Minibinder designs against a response regulatory domain

The target was a response regulatory domain-containing protein, or possibly one domain of it. The site spanned short helical stretches and neighbouring loops, with both hydrophobic and charged side chains. All structures and binding effects here were computational predictions and may be mistaken.

Target sequence: MKVLIVQHDQTLARLWGRHLKSRGAEVRVASGQEAATRVMLEEQIDVIVLDLMLAEGSALAVADFASYRQPHCRVVFVTDTAVFSDGSIFRHCGNACAYLPSATAPADLVAMVEHYGAHCAP

Starting binder, 93 residues: HLNKEQHIIMKKIINLKKMPDFYNRNLQFRHLAFELIMKMVKEFEKDPKYRDIVKKYAHQMLDVLEEFMKTGDVEKAIDKIQDLFEEFEKEVQ

The two are predicted to dock like this:
Amino acid sequence: MKVLIVQHDQTLARLWGRHLKSRGAEVRVASGQEAATRVMLEEQIDVIVLDLMLAEGSALAVADFASYRQPHCRVVFVTDTAVFSDGSIFRHCGNACAYLPSATAPADLVAMVEHYGAHCAP
Amino acid sequence: HLNKEQHIIMKKIINLKKMPDFYNRNLQFRHLAFELIMKMVKEFEKDPKYRDIVKKYAHQMLDVLEEFMKTGDVEKAIDKIQDLFEEFEKEVQ
Repeated sequence: MKVLIVQHDQTLARLWGRHLKSRGAEVRVASGQEAATRVMLEEQIDVIVLDLMLAEGSALAVADFASYRQPHCRVVFVTDTAVFSDGSIFRHCGNACAYLPSATAPADLVAMVEHYGAHCAP
Repeated sequence: HLNKEQHIIMKKIINLKKMPDFYNRNLQFRHLAFELIMKMVKEFEKDPKYRDIVKKYAHQMLDVLEEFMKTGDVEKAIDKIQDLFEEFEKEVQ
């Protein structure tokens, strides 16, 4: 299973990456829209762990790019804001499968990623 | 006060009206508007004075995006986003 973490907080990206790798995942990290799209142009990604707040660009642009170029790729959104807790973000992204707080325990994030990654293959 | 980054994004949104064709205008609008909303939320959500205000305007701007996805009328959507941004700016000054 190949996971792309799109996260501006390098400490969180390394923490999640370590837990995912310990479960046997291949992990790629990008901090913004441009880096994330470069990874997806070169590699097939099963799950994107995608922060709503990027170092540059738009999280929606990353999700849209994945939907277009890698239609089996699933998106797990992560954020530290409660503003969108009513699920309003999902109206804008058909490939989104989960929405998690940034404070989610790494084991729970890994379990969600493994769950949705197992359902990516036809 | 709003930071410079939010005003830069709003200028980019307004400038989409000046593009000679609508090639990529709709896609750029969707992504720029979403970026603006996220930056507004990030700046103001932790301030109890403005948290409810930013939530209100963020949700209204998301509603504009949803309507735009149904109608495709990017110029009307830009005008609505601009109006909401200016109203929000007045409320947080």

The binder met the target with its second and third helices. On the second, Phe34 and Met38 lay against a hydrophobic patch formed by target Leu52, Met53, Leu60, Phe84 and Ile89, while Arg30 and His31 bonded to target Asp64. The third ran past target Val83, Phe84, Arg91 and His92. Each design was made from, and compared with, the best so far, called the working design.

Lys55His + Leu62Ile increased predicted affinity. Both binder positions lay on the third helix. His55 kept the lysine's contact with target Val83, while Ile62 held on to target Phe84 and traded His92 for Val83. Binder Phe34 gained target Leu52 and Phe84, and Glu66 hydrogen-bonded to target Ser88, though binder Val41 and Ala58 lost Phe84. Better seating of Phe34 may have contributed. The pair became part of the working design.

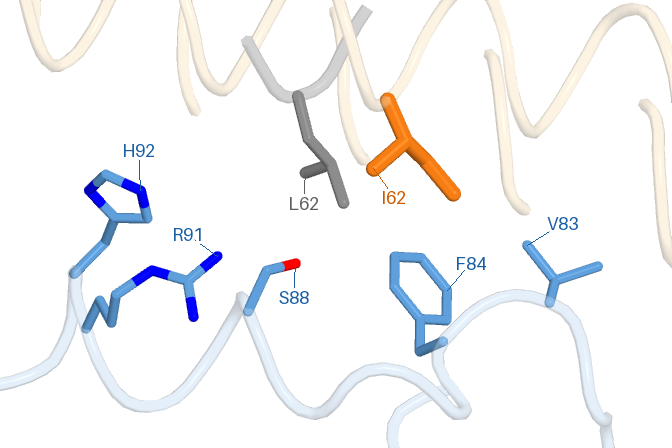
Leu62Ile near target Val83, Phe84 and His92, with the old side chain gray, the new one orange and target residues blue. Here and below, any dashes link polar atoms that lie close in one sampled model; a bond that most other predictions lack is treated as absent in the text.

His31Tyr + Phe34Leu, both on the second helix, gave a large predicted loss. Tyr31 kept the hydrogen bond to target Asp64, but the backbone hydrogen bond to target Ser58 disappeared. Leu34 still met target Leu60 and Phe84 yet no longer reached Leu52. A smaller side chain may have underfilled the hydrophobic patch, although the tyrosine could also have been responsible.

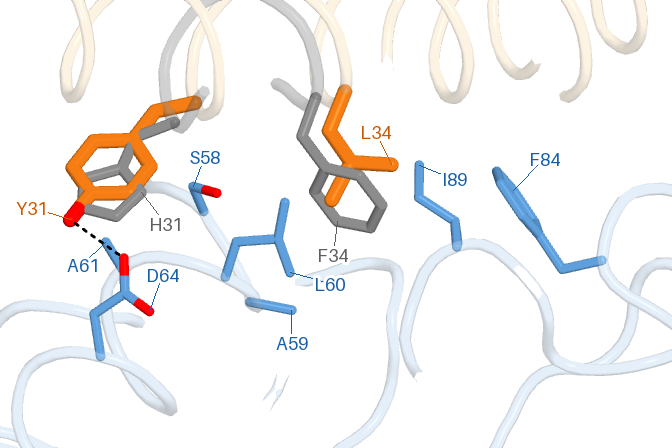
His31Tyr and Phe34Leu beside target Ser58, Leu60, Asp64 and Phe84.

With Phe34His + His55Asp, the modelled interaction got much weaker. The binder could not be placed reliably, so its new contacts were unknown. Phe34 had rested on target Leu52, Leu60 and Phe84, and His55 on target Val83. A polar ring and a carboxylate were plausibly poor partners for these nonpolar surfaces.

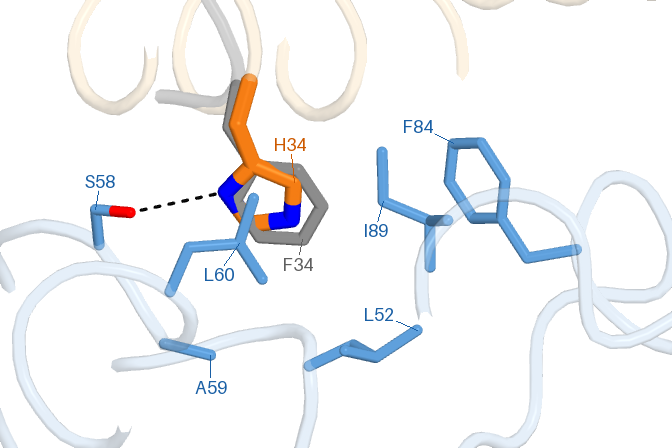
Phe34His among target Leu52, Leu60, Phe84 and Ile89.

His59Gly + Met69Val, on the third helix, was expected to hurt. Val69 preserved the methionine's contact with target His92, but Gly59 had no side chain to replace the histidine against target Val83. Glycine also tends to destabilize helices, which may have added to the cost.

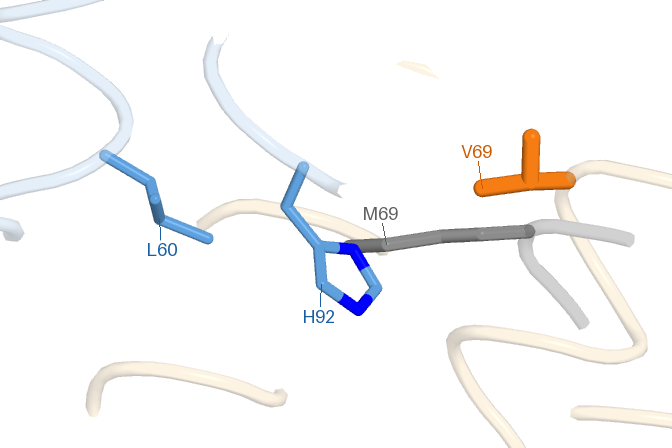
Met69Val near target Leu60 and His92.

Leu27Phe + His55Phe + Ala58Asn sharply decreased predicted affinity and left the binding arrangement uncertain. Beforehand, binder Leu27 had only grazed target Asp64, while binder His55 lay against target Val83 and Ala58 brushed it. All three replacements were larger, so crowding was possible, but no dependable structure showed it.

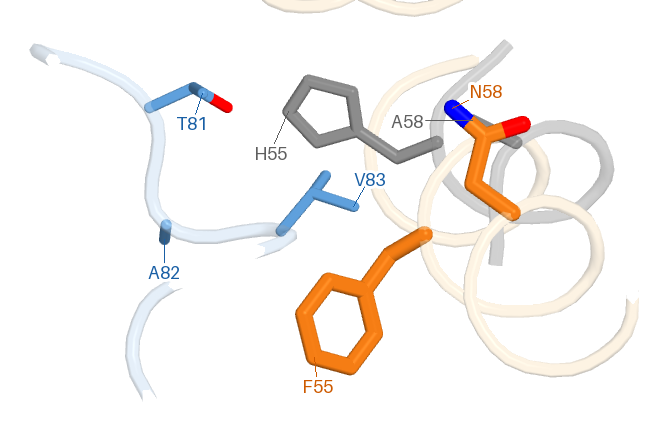
His55Phe and Ala58Asn near target Thr81, Ala82 and Val83.

His31Tyr + Lys39Leu + His59Leu also produced a large predicted loss, with no trustworthy model of the complex. Binder His31 had hydrogen-bonded to target Ser58 and Asp64, Lys39 had skimmed target Ala55, and His59 had touched target Val83. Tyr31 had now appeared in two poor designs, hinting that its longer ring fitted badly, though it was never tested alone.

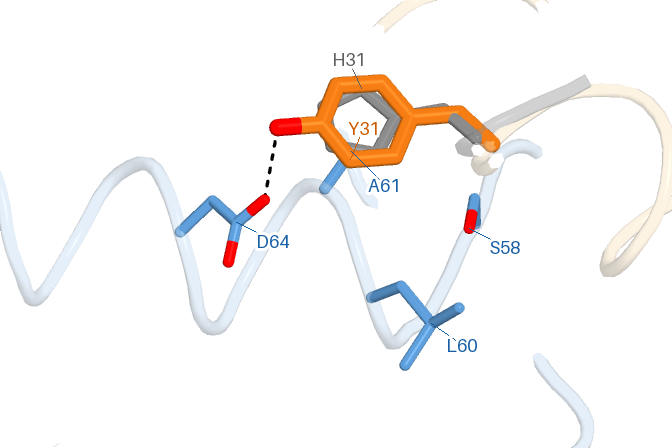
His31Tyr beside target Ser58, Leu60, Ala61 and Asp64.

Lys39Tyr + Val41Phe weakened the modelled interaction. On the second helix, Tyr39 found no lasting partner in place of the lysine's faint contact with target Ala55. Phe41 kept target Val83 but exchanged Met53 for Thr81, and binder Glu45 lost its hydrogen bond to that threonine. The bulky ring may have intruded on the glutamate's space.

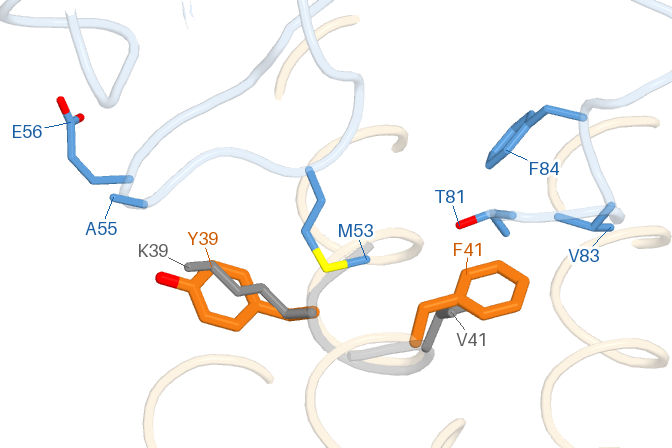
Val41Phe and Lys39Tyr near target Met53, Ala55, Thr81 and Val83.

For Lys42Asp + Ile62Met, predicted affinity increased greatly. Asp42, on the second helix, settled against target Met53, which the lysine had scarcely reached. Met62 retained target Phe84 and swapped Val83 for His92. Binder His59 also gained Phe84, while Glu66 lost its hydrogen bond to target Ser88. Flexible, unbranched methionine may have fitted well between the two aromatic rings, but its share could not be separated from the aspartate's. Both were carried into the working design.

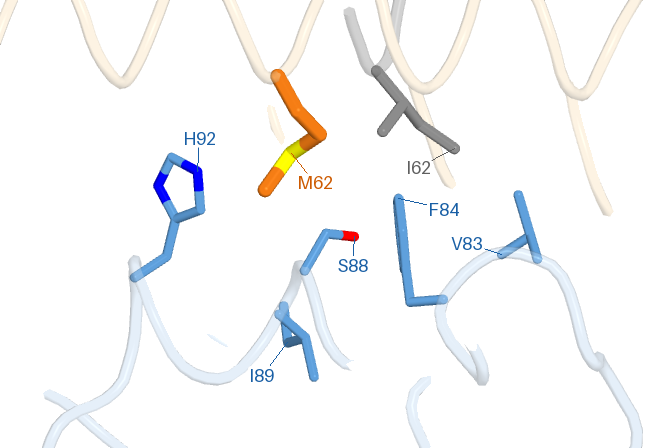
Ile62Met near target Val83, Phe84 and His92.

Phe34His + Asp42Glu + Leu65Lys was expected to hurt badly. His34 retained only target Leu60, giving up Leu52, Phe84 and Ile89. Glu42 still met target Met53. On the third helix, Lys65 leaned on target His92 more than the leucine had, while binder Met69 lost that contact. The loss of hydrophobic packing at position 34 seemed the likeliest cause.

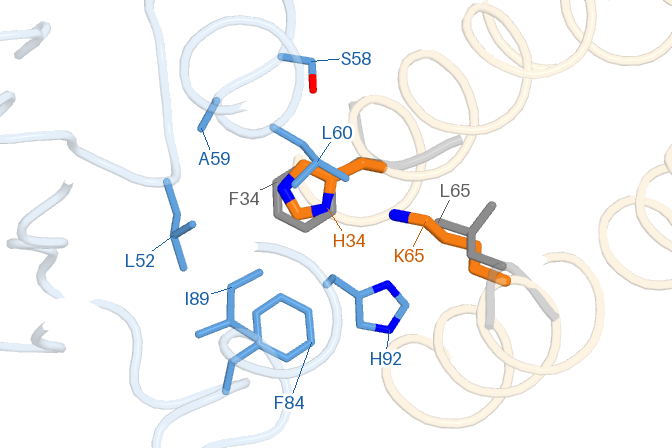
Phe34His and Leu65Lys near target Leu52, Leu60, Phe84, Ile89 and His92.

A large predicted loss followed Glu45Ala + Arg51Ile + Ala58Val. Alanine removed the glutamate's hydrogen bond and packing with target Thr81. Binder position 51 had no consistent target contact before or after. Val58 pressed against target Val83 and Phe84, but binder His59 lost Phe84 and Val41 shifted from target Met53 to Thr81. The new packing apparently did not make up for these losses.

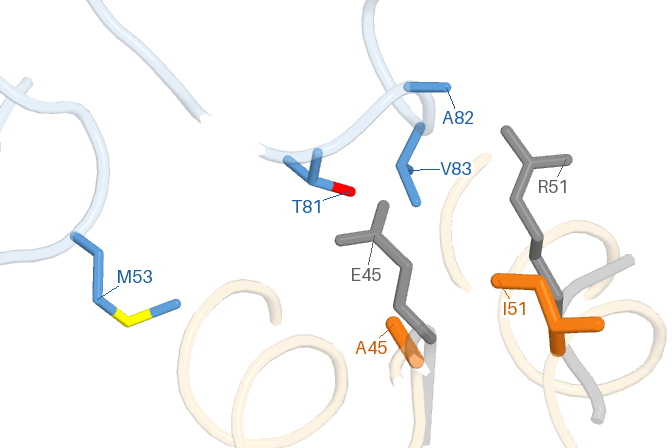
Glu45Ala and Arg51Ile with target Met53, Thr81, Ala82 and Val83.

Val41Ile + His55Lys lowered predicted affinity. Ile41 stayed on target Val83 but moved from Met53 to Phe84, which binder His59 stopped touching. Lys55, the starting residue, met Val83 as the histidine had. Binder Glu45 gained a hydrogen bond to the backbone of target Ala82. As with phenylalanine, enlarging position 41 cost its Met53 contact, suggesting that valine was the better size.

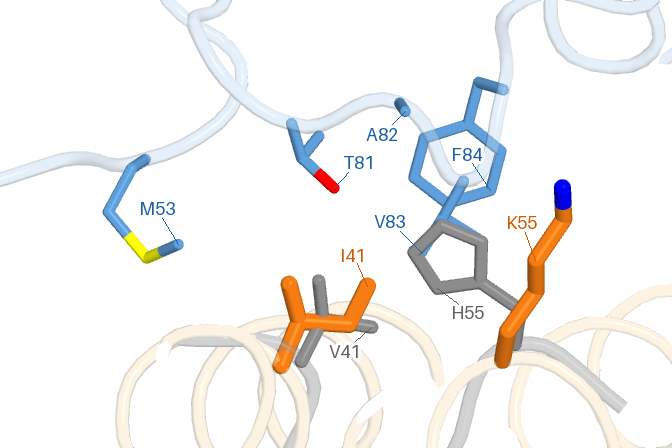
Val41Ile and His55Lys near target Met53, Val83 and Phe84.

His1Ser + Asn26His + Met69Gln strengthened the modelled interaction. Neither binder position 1, in the terminal loop, nor position 26, on the second helix, made lasting target contact before or after. Gln69 only brushed target Arg91 and His92, whereas methionine had rested on His92. The contacts did not explain the gain. All three substitutions joined the working design.

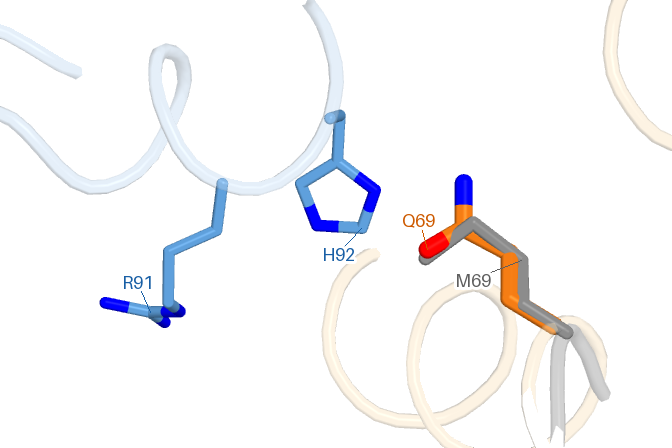
Met69Gln beside target Arg91 and His92.

With Phe34Trp + Glu66Trp, predicted affinity fell steeply. Trp34 kept target Leu60, Phe84 and Ile89 and reached His92, but lost Leu52. Binder Met38 also lost Leu52, and His31 lost target Leu60 and its backbone bond to Ser58, as though the larger ring had pushed the helix aside. Trp66 touched target Arg91 but could not keep the glutamate's salt bridge, although binder Asp63 formed one instead.

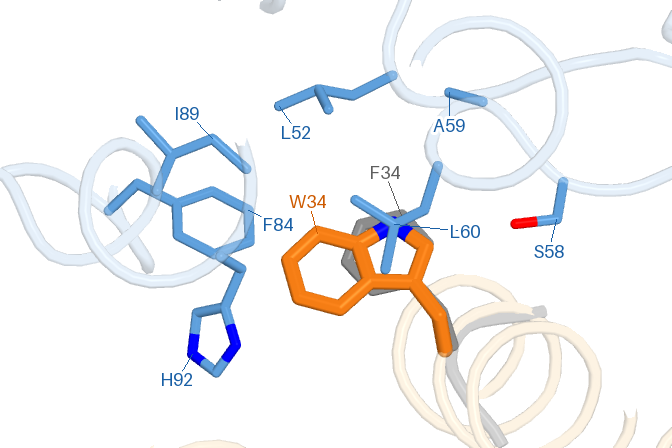
Phe34Trp among target Leu52, Leu60, Phe84, Ile89 and His92.

Glu35Ser + Met62Glu made the modelled interaction much weaker. Ser35, on the second helix, only skimmed target Gly57, where the glutamate had rested. Glu62 kept target Phe84, lost His92, and gained a hydrogen bond to target Ser88 and a salt bridge to Arg91. Meanwhile binder His55 lost target Val83, and His59 lost Phe84 and its hydrogen bond to the Val83 backbone. The new polar bonds may have come at the price of the third helix's fit.

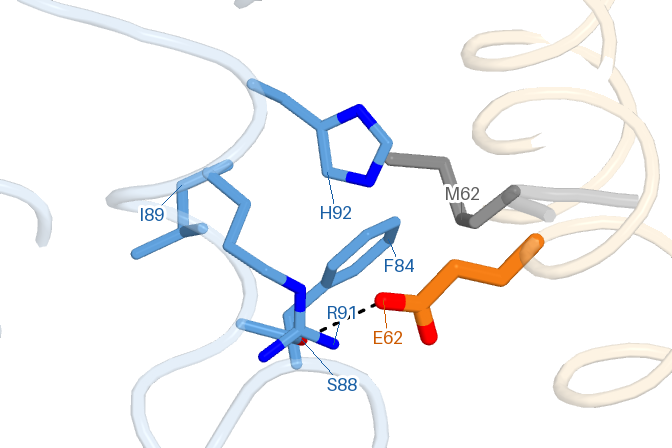
Met62Glu near target Phe84, Ser88, Arg91 and His92.

Ala58Thr + Leu65Val gave a predicted loss. Binder Thr58 grazed target Val83 just as alanine had, and Val65 lost the leucine's light contact with target His92. Binder Glu45 and His55 gained contact with target Ala82, but His59 lost target Phe84 and Glu66 no longer lay against Arg91. Both replacements were beta-branched, which helices tolerate less well, so they may have disturbed the third helix.

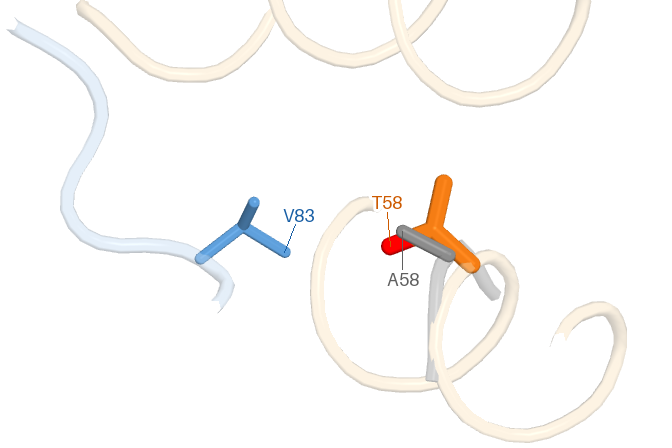
Ala58Thr beside target Val83.

Ile37His + Asp42Asn was expected to hurt considerably. His37, on the second helix, met target Phe84 more fully than isoleucine had, and Asn42 kept target Met53. However, binder Val41 lost Met53 and His59 lost Phe84. Binder Glu45 came close to the like-charged target Asp80, although Lys46 formed a salt bridge with it. A polar ring beside Phe84 may have unsettled the surrounding packing.

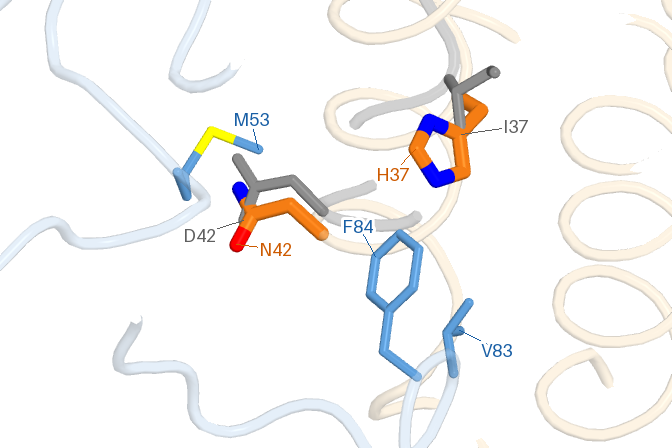
Asp42Asn and Ile37His near target Met53, Val83 and Phe84.

Met38Ile + His59Tyr greatly decreased predicted affinity. Ile38 kept target Leu52 and Met53 and added Phe84. Tyr59 preserved the hydrogen bond to the backbone of target Val83 but lost Phe84, and binder Val41 lost Met53. These modest shifts did not clearly account for so large a drop.

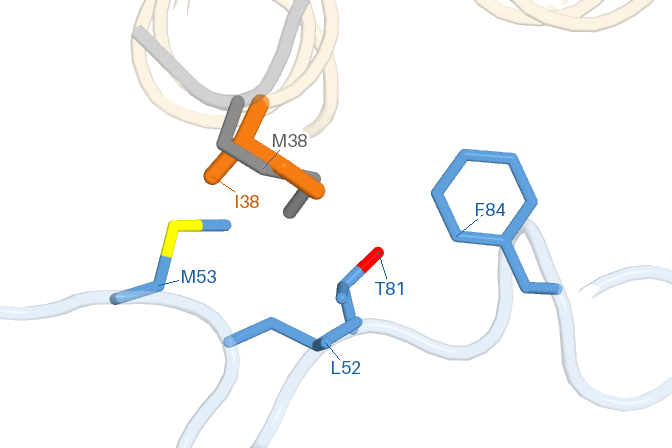
Met38Ile among target Leu52, Met53 and Phe84.

Lys39Gly + Met62Val brought a large predicted loss. Gly39 gave up the lysine's faint contacts with target Leu54 and Ala55 and may have loosened the second helix. Val62 touched target Phe84 but seemed too short to reach His92. Binder Phe34 also lost target Leu52, and His59 lost Phe84.

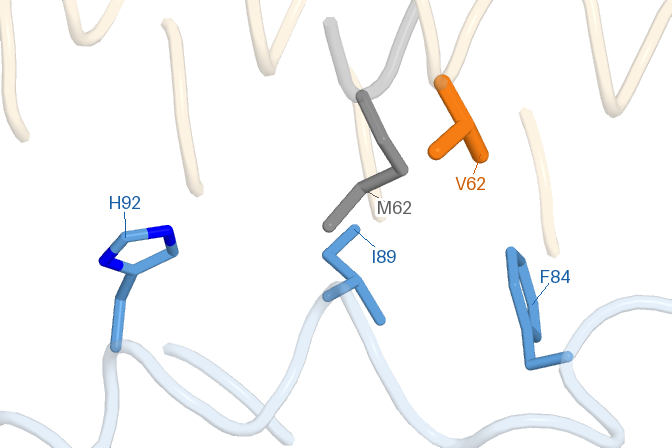
Met62Val near target Phe84, Ile89 and His92.

The best design overall was the one produced by His1Ser + Asn26His + Met69Gln, which also carried Lys42Asp, Lys55His and Leu62Met relative to the start. Its predicted affinity was far higher than the starting binder's, and its interface was modelled with confidence.

Final binder: SLNKEQHIIMKKIINLKKMPDFYNRHLQFRHLAFELIMKMVDEFEKDPKYRDIVHKYAHQMMDVLEEFQKTGDVEKAIDKIQDLFEEFEKEVQ

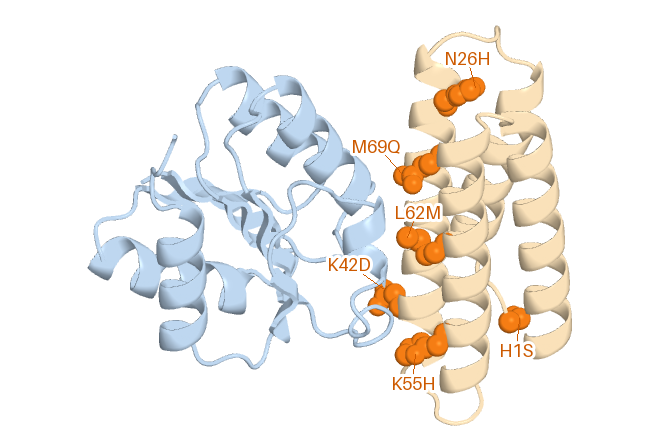
The whole final complex, with the target pale blue, the binder pale orange and side chains that differ from the start as orange spheres.

Because substitutions always came in groups, the preferences of single positions remained inferences. The predictions favored a hydrophobic centre of closely matched size: binder Phe34 against target Leu52, Leu60, Phe84 and Ile89, flexible Met38 against Leu52 and Met53, small Val41 against Met53 and Val83, and long Met62 against Phe84 and His92.

Around that centre, they favored binder Arg30 and His31 bonding to target Asp64, Glu35 against target Gly57, short Asp42 against Met53, Glu45 hydrogen-bonding to Thr81, histidines at 55 and 59 along Val83, and Glu66 paired with Arg91. They disfavored designs with a smaller, larger or more polar residue at binder position 34, tyrosine at 31, extra bulk at 41 or 58, a charged or short side chain at 62, or glycine within the helices. New contacts generally brought no predicted benefit when existing packing on target Leu52, Met53 or Phe84 was lost along the way.